# Sequence edits to a minibinder against human C2CD3

The target is human C2 domain-containing protein 3 (C2CD3).

Target sequence: SSGLLDVGLRYRRSPRTAEGVLAARTVSISVQIIRACGLQAAAKALAEREPALQFSATVGVNASVTTHLSFLPQGEQRRTHPVACSFCPEFSHHVEFTCNLVTQHCSGEACFLAELLEFAEVIFAVYHENTKSASDIISIESCKEYLLGVVKVPTKELLIKRSGITGWY

Starting binder sequence: SEKVVIYVRGDDPRKLWEIAKKVLEEARKLGLEVWVEYDPKTGTLIILVTGDSPEELEKAVELAKEIAEKYGAKVEVRRE

Co-folded model of the target and the binder:
């Protein structure tokens, strides 16, 4: 892919405490969405068939990023605030997914989180968003947002690396 | 924060592009956030400017009007 997204993933168990039975049953998966770059090329490619992107592809996109953990429902996805008119936005956004170590939503069977993480992904979707005022005032049938790219980061390395996964994707 | 929407209409998309670039540059020097959209159906450039300083927002509006007039474009401003 031509676009780059600077992200970090961490796997954190609840610390052991006097109240630790409940805390020991959950895990936090922390996701950092730090910044993106290379968005002009994606915007220009899309603008070839989306005339509304013509100016954004030359001056900057209003970027936001959704984050979805693949084994969670789509409704659990999270979204950064948009960063106005830039091809290299800084998001500095943090998302935390709290997961049970043992779950029962896998076909009625009990399932360890580690089994899910072995094949799961964190899915980042990068969008260009219309301005709120423009969409409220102008009677056009254009989309309120345009997908610029998708980044998928496998979670299985979290089972091995305590320091987590970080870098550009 | 406060926001202003600037609508710019003209016959020449290249002139609208130049207006957008110049307004973006000047508004950012004033410490304002700038959002740019284009409506191809009406040939309208939409510039949304936001910030915490009403004084700087009004300077951006006046600069946008001056820039657009140099290119022969029509300007409409809405304040929110």
């Amino acid at each position: 892919s031509s676009g780059l997204l600077d992200v970090g993933l961490r796997y954190r168990r609840s610390p052991r405490t006097a109240e630790g039975v409940l805390a020991a049953r959950t895990v936090s998966i922390s996701v950092q969405i730090i910044r993106a770059c290379g968005l002009q090329a994606a915007a220009k490619a899309l603008a070839e068939r989306e005339p509304a992107l013509q100016f954004s592809a030359t001056v900057g996109v209003n970027a936001s990023v959704t984050t979805h953990l693949s084994f969670l429902p789509q409704g659990e996805q999270r979204r950064t605030h948009p960063v106005a008119c830039s091809f290299c936005p800084e998001f500095s956004h943090h998302v935390e997914f709290t997961c049970n170590l043992v779950t029962q939503h896998c076909s009625g069977e009990a399932c360890f989180l580690a089994e899910l993480l072995e094949f799961a992904e964190v899915i980042f979707a990068v969008y260009h968003e219309n301005t709120k005022s423009a969409s409220d005032i102008i009677s056009i049938e254009s989309c309120k947002e345009y997908l610029l790219g998708v980044v998928k980061v496998p979670t299985k390395e979290l089972l091995i690396k305590r320091s987590g996964i970080t870098g550009w994707y | 924060s406060e926001k202003v929407v600037i609508y710019v209409r003209g016959d020449d998309p290249r002139k609208l592009w130049e207006i957008a670039k110049k307004v973006l540059e000047e508004a950012r020097k004033l410490g304002l956030e700038v959002w740019v959209e284009y409506d191809p159906k009406t040939g309208t450039l939409i510039i949304l400017v936001t910030g915490d300083s009403p004084e700087e927002l009004e300077k951006a509006v006046e600069l946008a009007k001056e820039i657009a007039e140099k290119y022969g474009a029509k300007v409409e401003v809405r304040r929110e």

All structures, and every judgment that an edit strengthens, weakens or maintains binding, come from computation rather than measurement.

## Step 1: Asp12Ser/Trp35Ile

Asp12Ser/Trp35Ile leaves predicted binding as poor as that of the parent, here the starting design. The edits remove a charge from a binder loop and replace a bulky aromatic on strand 2 with a branched aliphatic side chain. Neither design docks in a reliable orientation, and the edits are dropped.

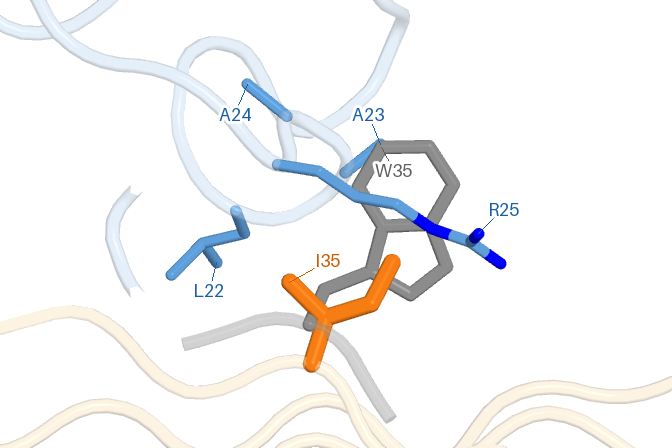
Trp35Ile near target Leu22, Ala23, Ala24 and Arg25, with the parent overlaid on the new pose, the old side chain gray, the new one orange and target residues blue. Only one of the repeated predictions is pictured each time, with dashes for its possible hydrogen bonds; the text goes by what most predictions agree on, which may be fewer bonds.

## Step 2: Lys3Tyr/Glu33Tyr/Trp35Ile

The predicted effect of Lys3Tyr/Glu33Tyr/Trp35Ile is neutral. Tyrosines replace charged residues on binder strands 1 and 2, offering rings that could be buried alongside the new isoleucine, but no well-defined complex emerges. The starting design remains the parent.

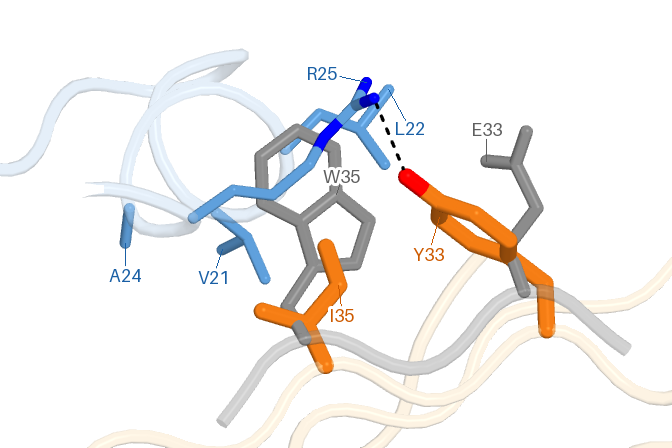
Trp35Ile and Glu33Tyr near target Val21, Leu22, Ala24 and Arg25, with the parent overlaid on the new pose.

## Step 3: Leu24Val/Tyr38Leu

With Leu24Val/Tyr38Leu, computed binding stays equally poor. Both side chains shrink, one on binder helix 1 and the other on strand 2. The binder's placement is still too uncertain for contacts to be interpreted, and neither edit is kept.

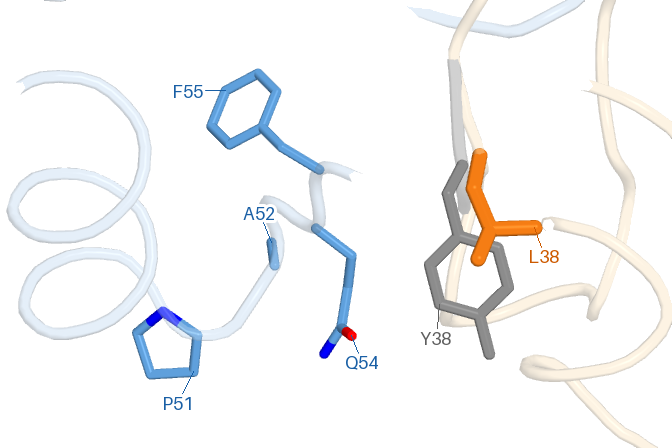
Tyr38Leu with target Pro51, Ala52, Gln54 and Phe55.

## Step 4: Asp11Met/Pro13Trp/Glu33Tyr

Asp11Met/Pro13Trp/Glu33Tyr is level with the parent by the score. It removes negative charge and adds large side chains to a loop, helix 1 and strand 2 of the binder. This extra nonpolar surface does not settle the binder on a site, so the parent stands.

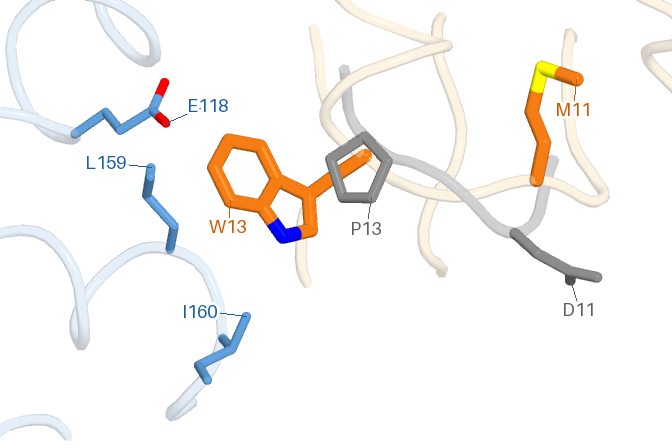
Pro13Trp and Asp11Met near target Glu118, Leu159 and Ile160, with the parent superimposed on the new pose.

## Step 5: Val5Phe/Leu24Met/Glu33Trp/Trp35Ile/Ile46Leu

With Val5Phe/Leu24Met/Glu33Trp/Trp35Ile/Ile46Leu, predicted affinity rises sharply. The binder now takes a defined position. On its strand 2, Trp33 lies against target His81 and Pro82, while Ile35 meets target Asn62 and Pro82. Met24 on helix 1 rests on target Ala84, Leu46 on strand 3 contacts target Thr131 and Ile138, and Phe5 on strand 1 only grazes target Thr131.

An aromatic face plausibly suits the histidine and proline rings better than glutamate does, and aliphatic side chains can shield the nearby nonpolar groups from water. No single edit can be credited, however, and Trp35Ile brings no gain in steps 1 and 2. All five edits pass into the new parent.

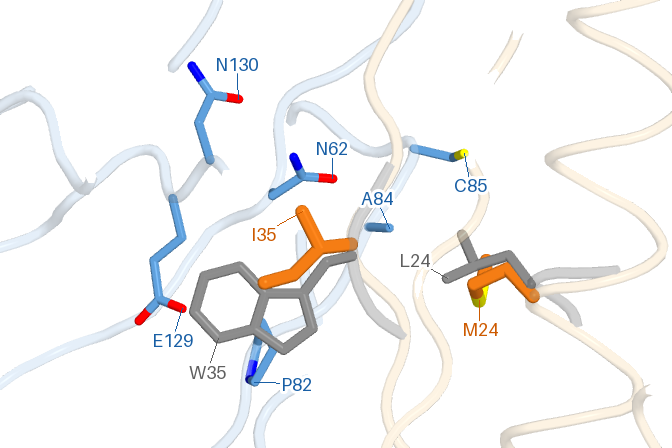
Trp35Ile and Leu24Met among target Asn62, Pro82, Ala84 and Cys85, with the parent overlaid on the new pose.

## Step 6: Trp33Tyr

Trp33Tyr has a strongly negative predicted effect. In the parent, binder Trp33 covers target His81 and Pro82; with tyrosine there, the whole binder loses its reliable placement. In this sequence context, the smaller, more polar ring may supply too little packing to hold the arrangement. The parent keeps tryptophan.

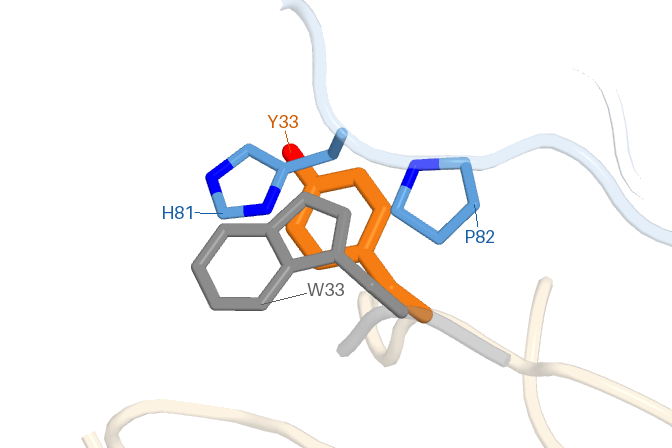
Trp33Tyr with target His81 and Pro82.

## Step 7: Val4Ile/Pro13Trp/Glu37Thr

Val4Ile/Pro13Trp/Glu37Thr is expected to be a weaker binder than the parent. It also docks differently. Binder Glu37 on strand 2 lies against target Asn130 and Thr131 and hydrogen-bonds to the backbone and side chain of Thr131, whereas Thr37 sits by target Cys99 and Asn100.

Binder Trp13, replacing a proline with no lasting contact, touches target Gly20, Val21 and Leu22 and hydrogen-bonds to the Gly20 backbone. Binder position 4 stays off the interface. The new contacts apparently fail to compensate for the old arrangement, though the edits cannot be separated. None is retained.

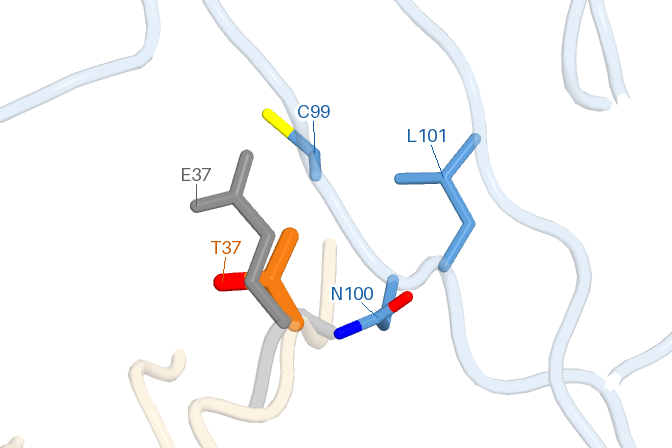
Glu37Thr near target Cys99, Asn100 and Leu101, with the parent superimposed on the new pose.

## Step 8: Met24Ile/Trp33Tyr

With Met24Ile/Trp33Tyr, computed binding goes up by a wide margin. Binder Ile24 keeps methionine's contact with target Ala84 and also reaches target Cys85. Binder Tyr33 takes over the packing against target His81 and Pro82, and binder Asp39 gains contact with target Ser139.

This design differs from that of step 6 only at position 24, so isoleucine accounts for the difference when tyrosine is present. Its compact, less flexible side chain may seat helix 1 more firmly on the small residues of the target strand. Whether tyrosine outperforms tryptophan in the presence of Ile24 is untested. Both edits are carried forward.

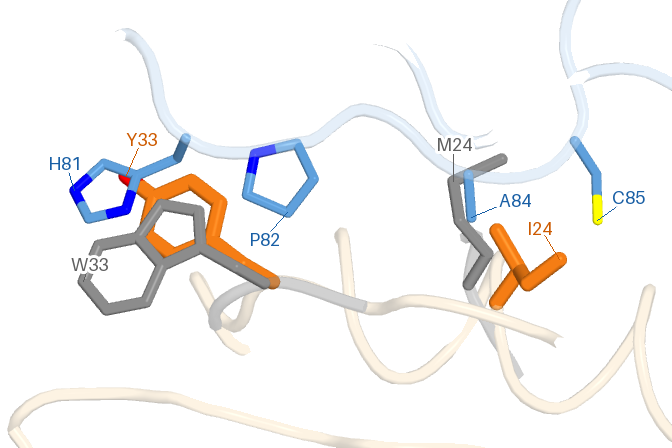
Trp33Tyr and Met24Ile with target His81, Pro82, Ala84 and Cys85.

## Step 9: Asp12Ser/Glu37Thr/Leu46Ile

Asp12Ser/Glu37Thr/Leu46Ile leaves predicted affinity about unchanged. In a shifted pose, binder Thr37 retains glutamate's packing and its bond to the backbone of target Thr131, but not the bond to that side chain. Binder Ile46 touches target Thr131 but loses Ile138, and binder position 12 remains uninvolved.

Binder Tyr7 leaves target Ile137 and Ile138, and binder Val36 leaves target Phe55. These losses may be offset by binder Lys3 hydrogen-bonding to target Ser142 and binder Phe5 settling against target Thr131 and Ser142. The parent is retained.

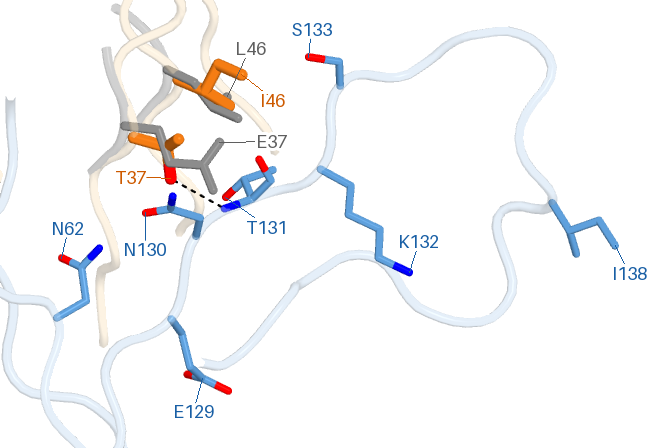
Glu37Thr and Leu46Ile with target Asn130, Thr131, Lys132 and Ile138.

## Step 10: Arg14Glu/Glu37Thr

Arg14Glu/Glu37Thr is probably inferior by the score. The charge reversal on helix 1 involves no persistent target contact. Binder Thr37 touches target Asn130 and Ile140 but lacks glutamate's hydrogen bonds to target Thr131.

Binder Tyr7 trades target Ile138 for Ser133 and a bond to the Ala134 backbone, while binder Arg9 bonds to the backbone of target Ile137. Binder Tyr33 and Val36 lose target Pro82 and Phe55, respectively. The new polar contacts may not repay the lost bonds and nonpolar packing, and the edits are discarded.

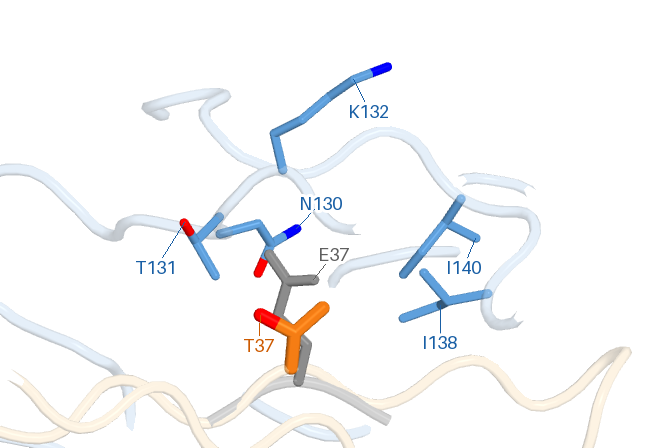
Glu37Thr with target Asn130, Thr131, Ile138 and Ile140.

## Step 11: Tyr7Trp

With Tyr7Trp, predicted affinity falls. Tyrosine on binder strand 1 lies across target Ile137 and Ile138. Tryptophan keeps Ile138 but exchanges Ile137 for target Ala134, hydrogen-bonding to its backbone, and the pose shifts.

Binder Phe5 gains target Ile138, and binder Asp39 and Thr42 engage target Ser135. However, Asp39 loses its packing against target Ile138 and its hydrogen bonds to target Ser139. The larger ring seems to disturb the fit along this target loop, so Tyr7 stays.

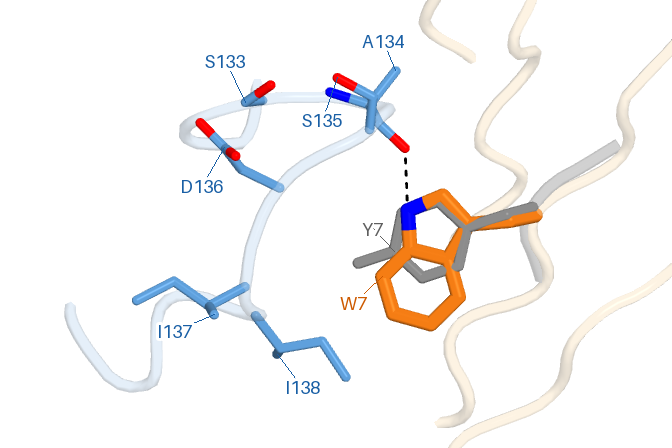
Tyr7Trp with target Ala134, Ser135, Ile137 and Ile138.

## Step 12: Asp11Met/Glu37Thr

The predicted effect of Asp11Met/Glu37Thr is probably negative. Binder loop position 11 has no stable target contact in either form. Binder Thr37 contacts target Asn130 and Ile140 and bonds to the backbone of target Thr131, but loses the packing and side-chain bond there.

Binder Tyr7 moves from target Ile137 to Ser135, and binder Phe5 gains target Ser133, while binder Val36 and Asp39 lose target Phe55 and Ile138, respectively. Because threonine is tolerated in step 9, the overall rearrangement is a likelier explanation than any one lost bond. The parent is unchanged.

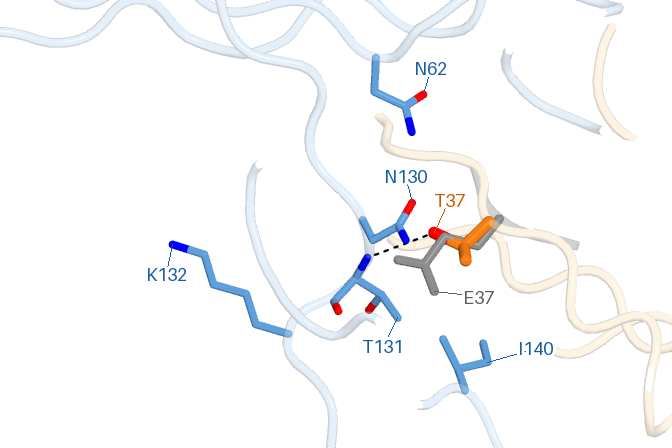
Glu37Thr with target Asn62, Asn130, Thr131 and Ile140.

## Step 13: Pro13Trp

Pro13Trp is expected to give a stronger binder. Proline on binder helix 1 makes no consistent contact, whereas the broad indole reaches Phe55 on a target helix, presumably burying more aromatic surface. The same edit accompanies no gain in steps 4 and 7, suggesting that it helps only when the binder is already oriented toward this patch. Trp13 joins the parent.

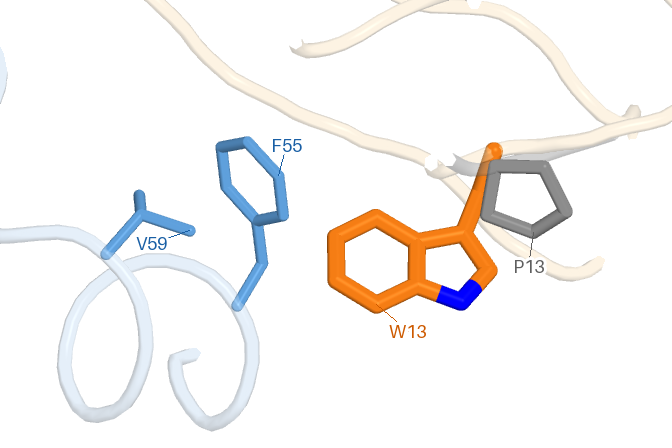
Pro13Trp with target Phe55 and Val59.

## Step 14: Ile35Tyr/Leu48Thr

With Ile35Tyr/Leu48Thr, computed binding goes down steeply. In the parent, binder Ile35 fits among target Asn62, Pro82 and Glu129, and Leu48 on binder strand 3 rests against target Thr131. The edited binder cannot be placed reliably. Tyrosine may be too bulky, threonine may be too short and polar, or both; the paired edit cannot distinguish these. Neither is kept.

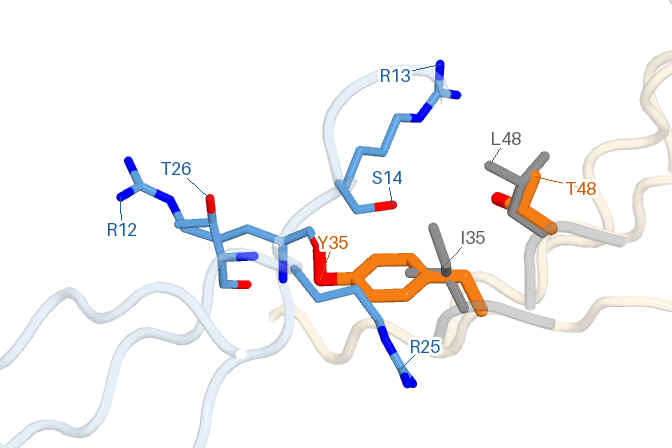
Ile35Tyr and Leu48Thr near target Arg12, Arg13, Ser14, Arg25 and Thr26, with the parent overlaid on the new pose.

## Final design: Val5Phe/Pro13Trp/Leu24Ile/Glu33Tyr/Trp35Ile/Ile46Leu

The best design is that of step 13, which builds on steps 5 and 8. Its interface is modelled with confidence, and its predicted binding far exceeds that of the start.

Final sequence: SEKVFIYVRGDDWRKLWEIAKKVIEEARKLGLYVIVEYDPKTGTLLILVTGDSPEELEKAVELAKEIAEKYGAKVEVRRE

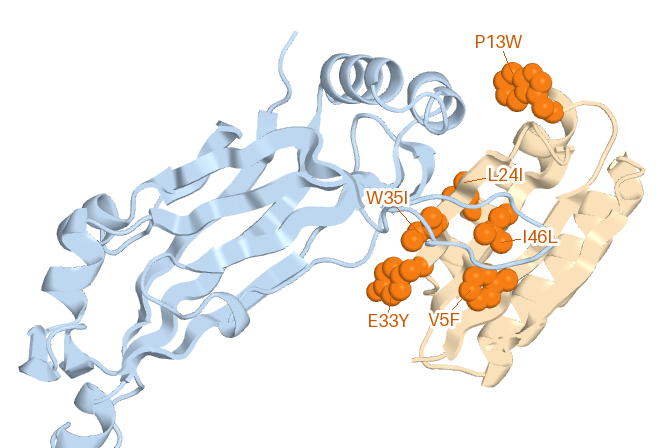
The final complex, with the target pale blue, the binder pale orange and side chains that differ from the start as orange spheres.

The predictions favor a largely nonpolar binder surface built around strand 2 and helix 1. Compact aliphatic side chains suit binder position 24, against target Ala84 and Cys85, and position 35, against target Asn62, Pro82 and Glu129. An aromatic at binder position 33 covers target His81 and Pro82. Target Phe55 gathers a hydrophobic cluster of binder Trp13, Trp17, Val36, Tyr38 and Leu45.

Along the target loop from Asn130 to Ser139, the models favor packing combined with hydrogen bonds. Binder Leu46 and Leu48 cover target Thr131, binder Tyr7 spans target Ile137 and Ile138, and the acidic binder residues Glu37 and Asp39 bond to target Thr131 and Ser139, respectively. Binder Arg78 adds a salt bridge to target Asp136, though no edit tests it.

The predictions argue against tryptophan at binder position 7, Tyr33 paired with Met24, and the combination Ile35Tyr/Leu48Thr. More tentatively, they favor keeping Glu37, since designs with threonine there, always alongside other edits, at best match their parent.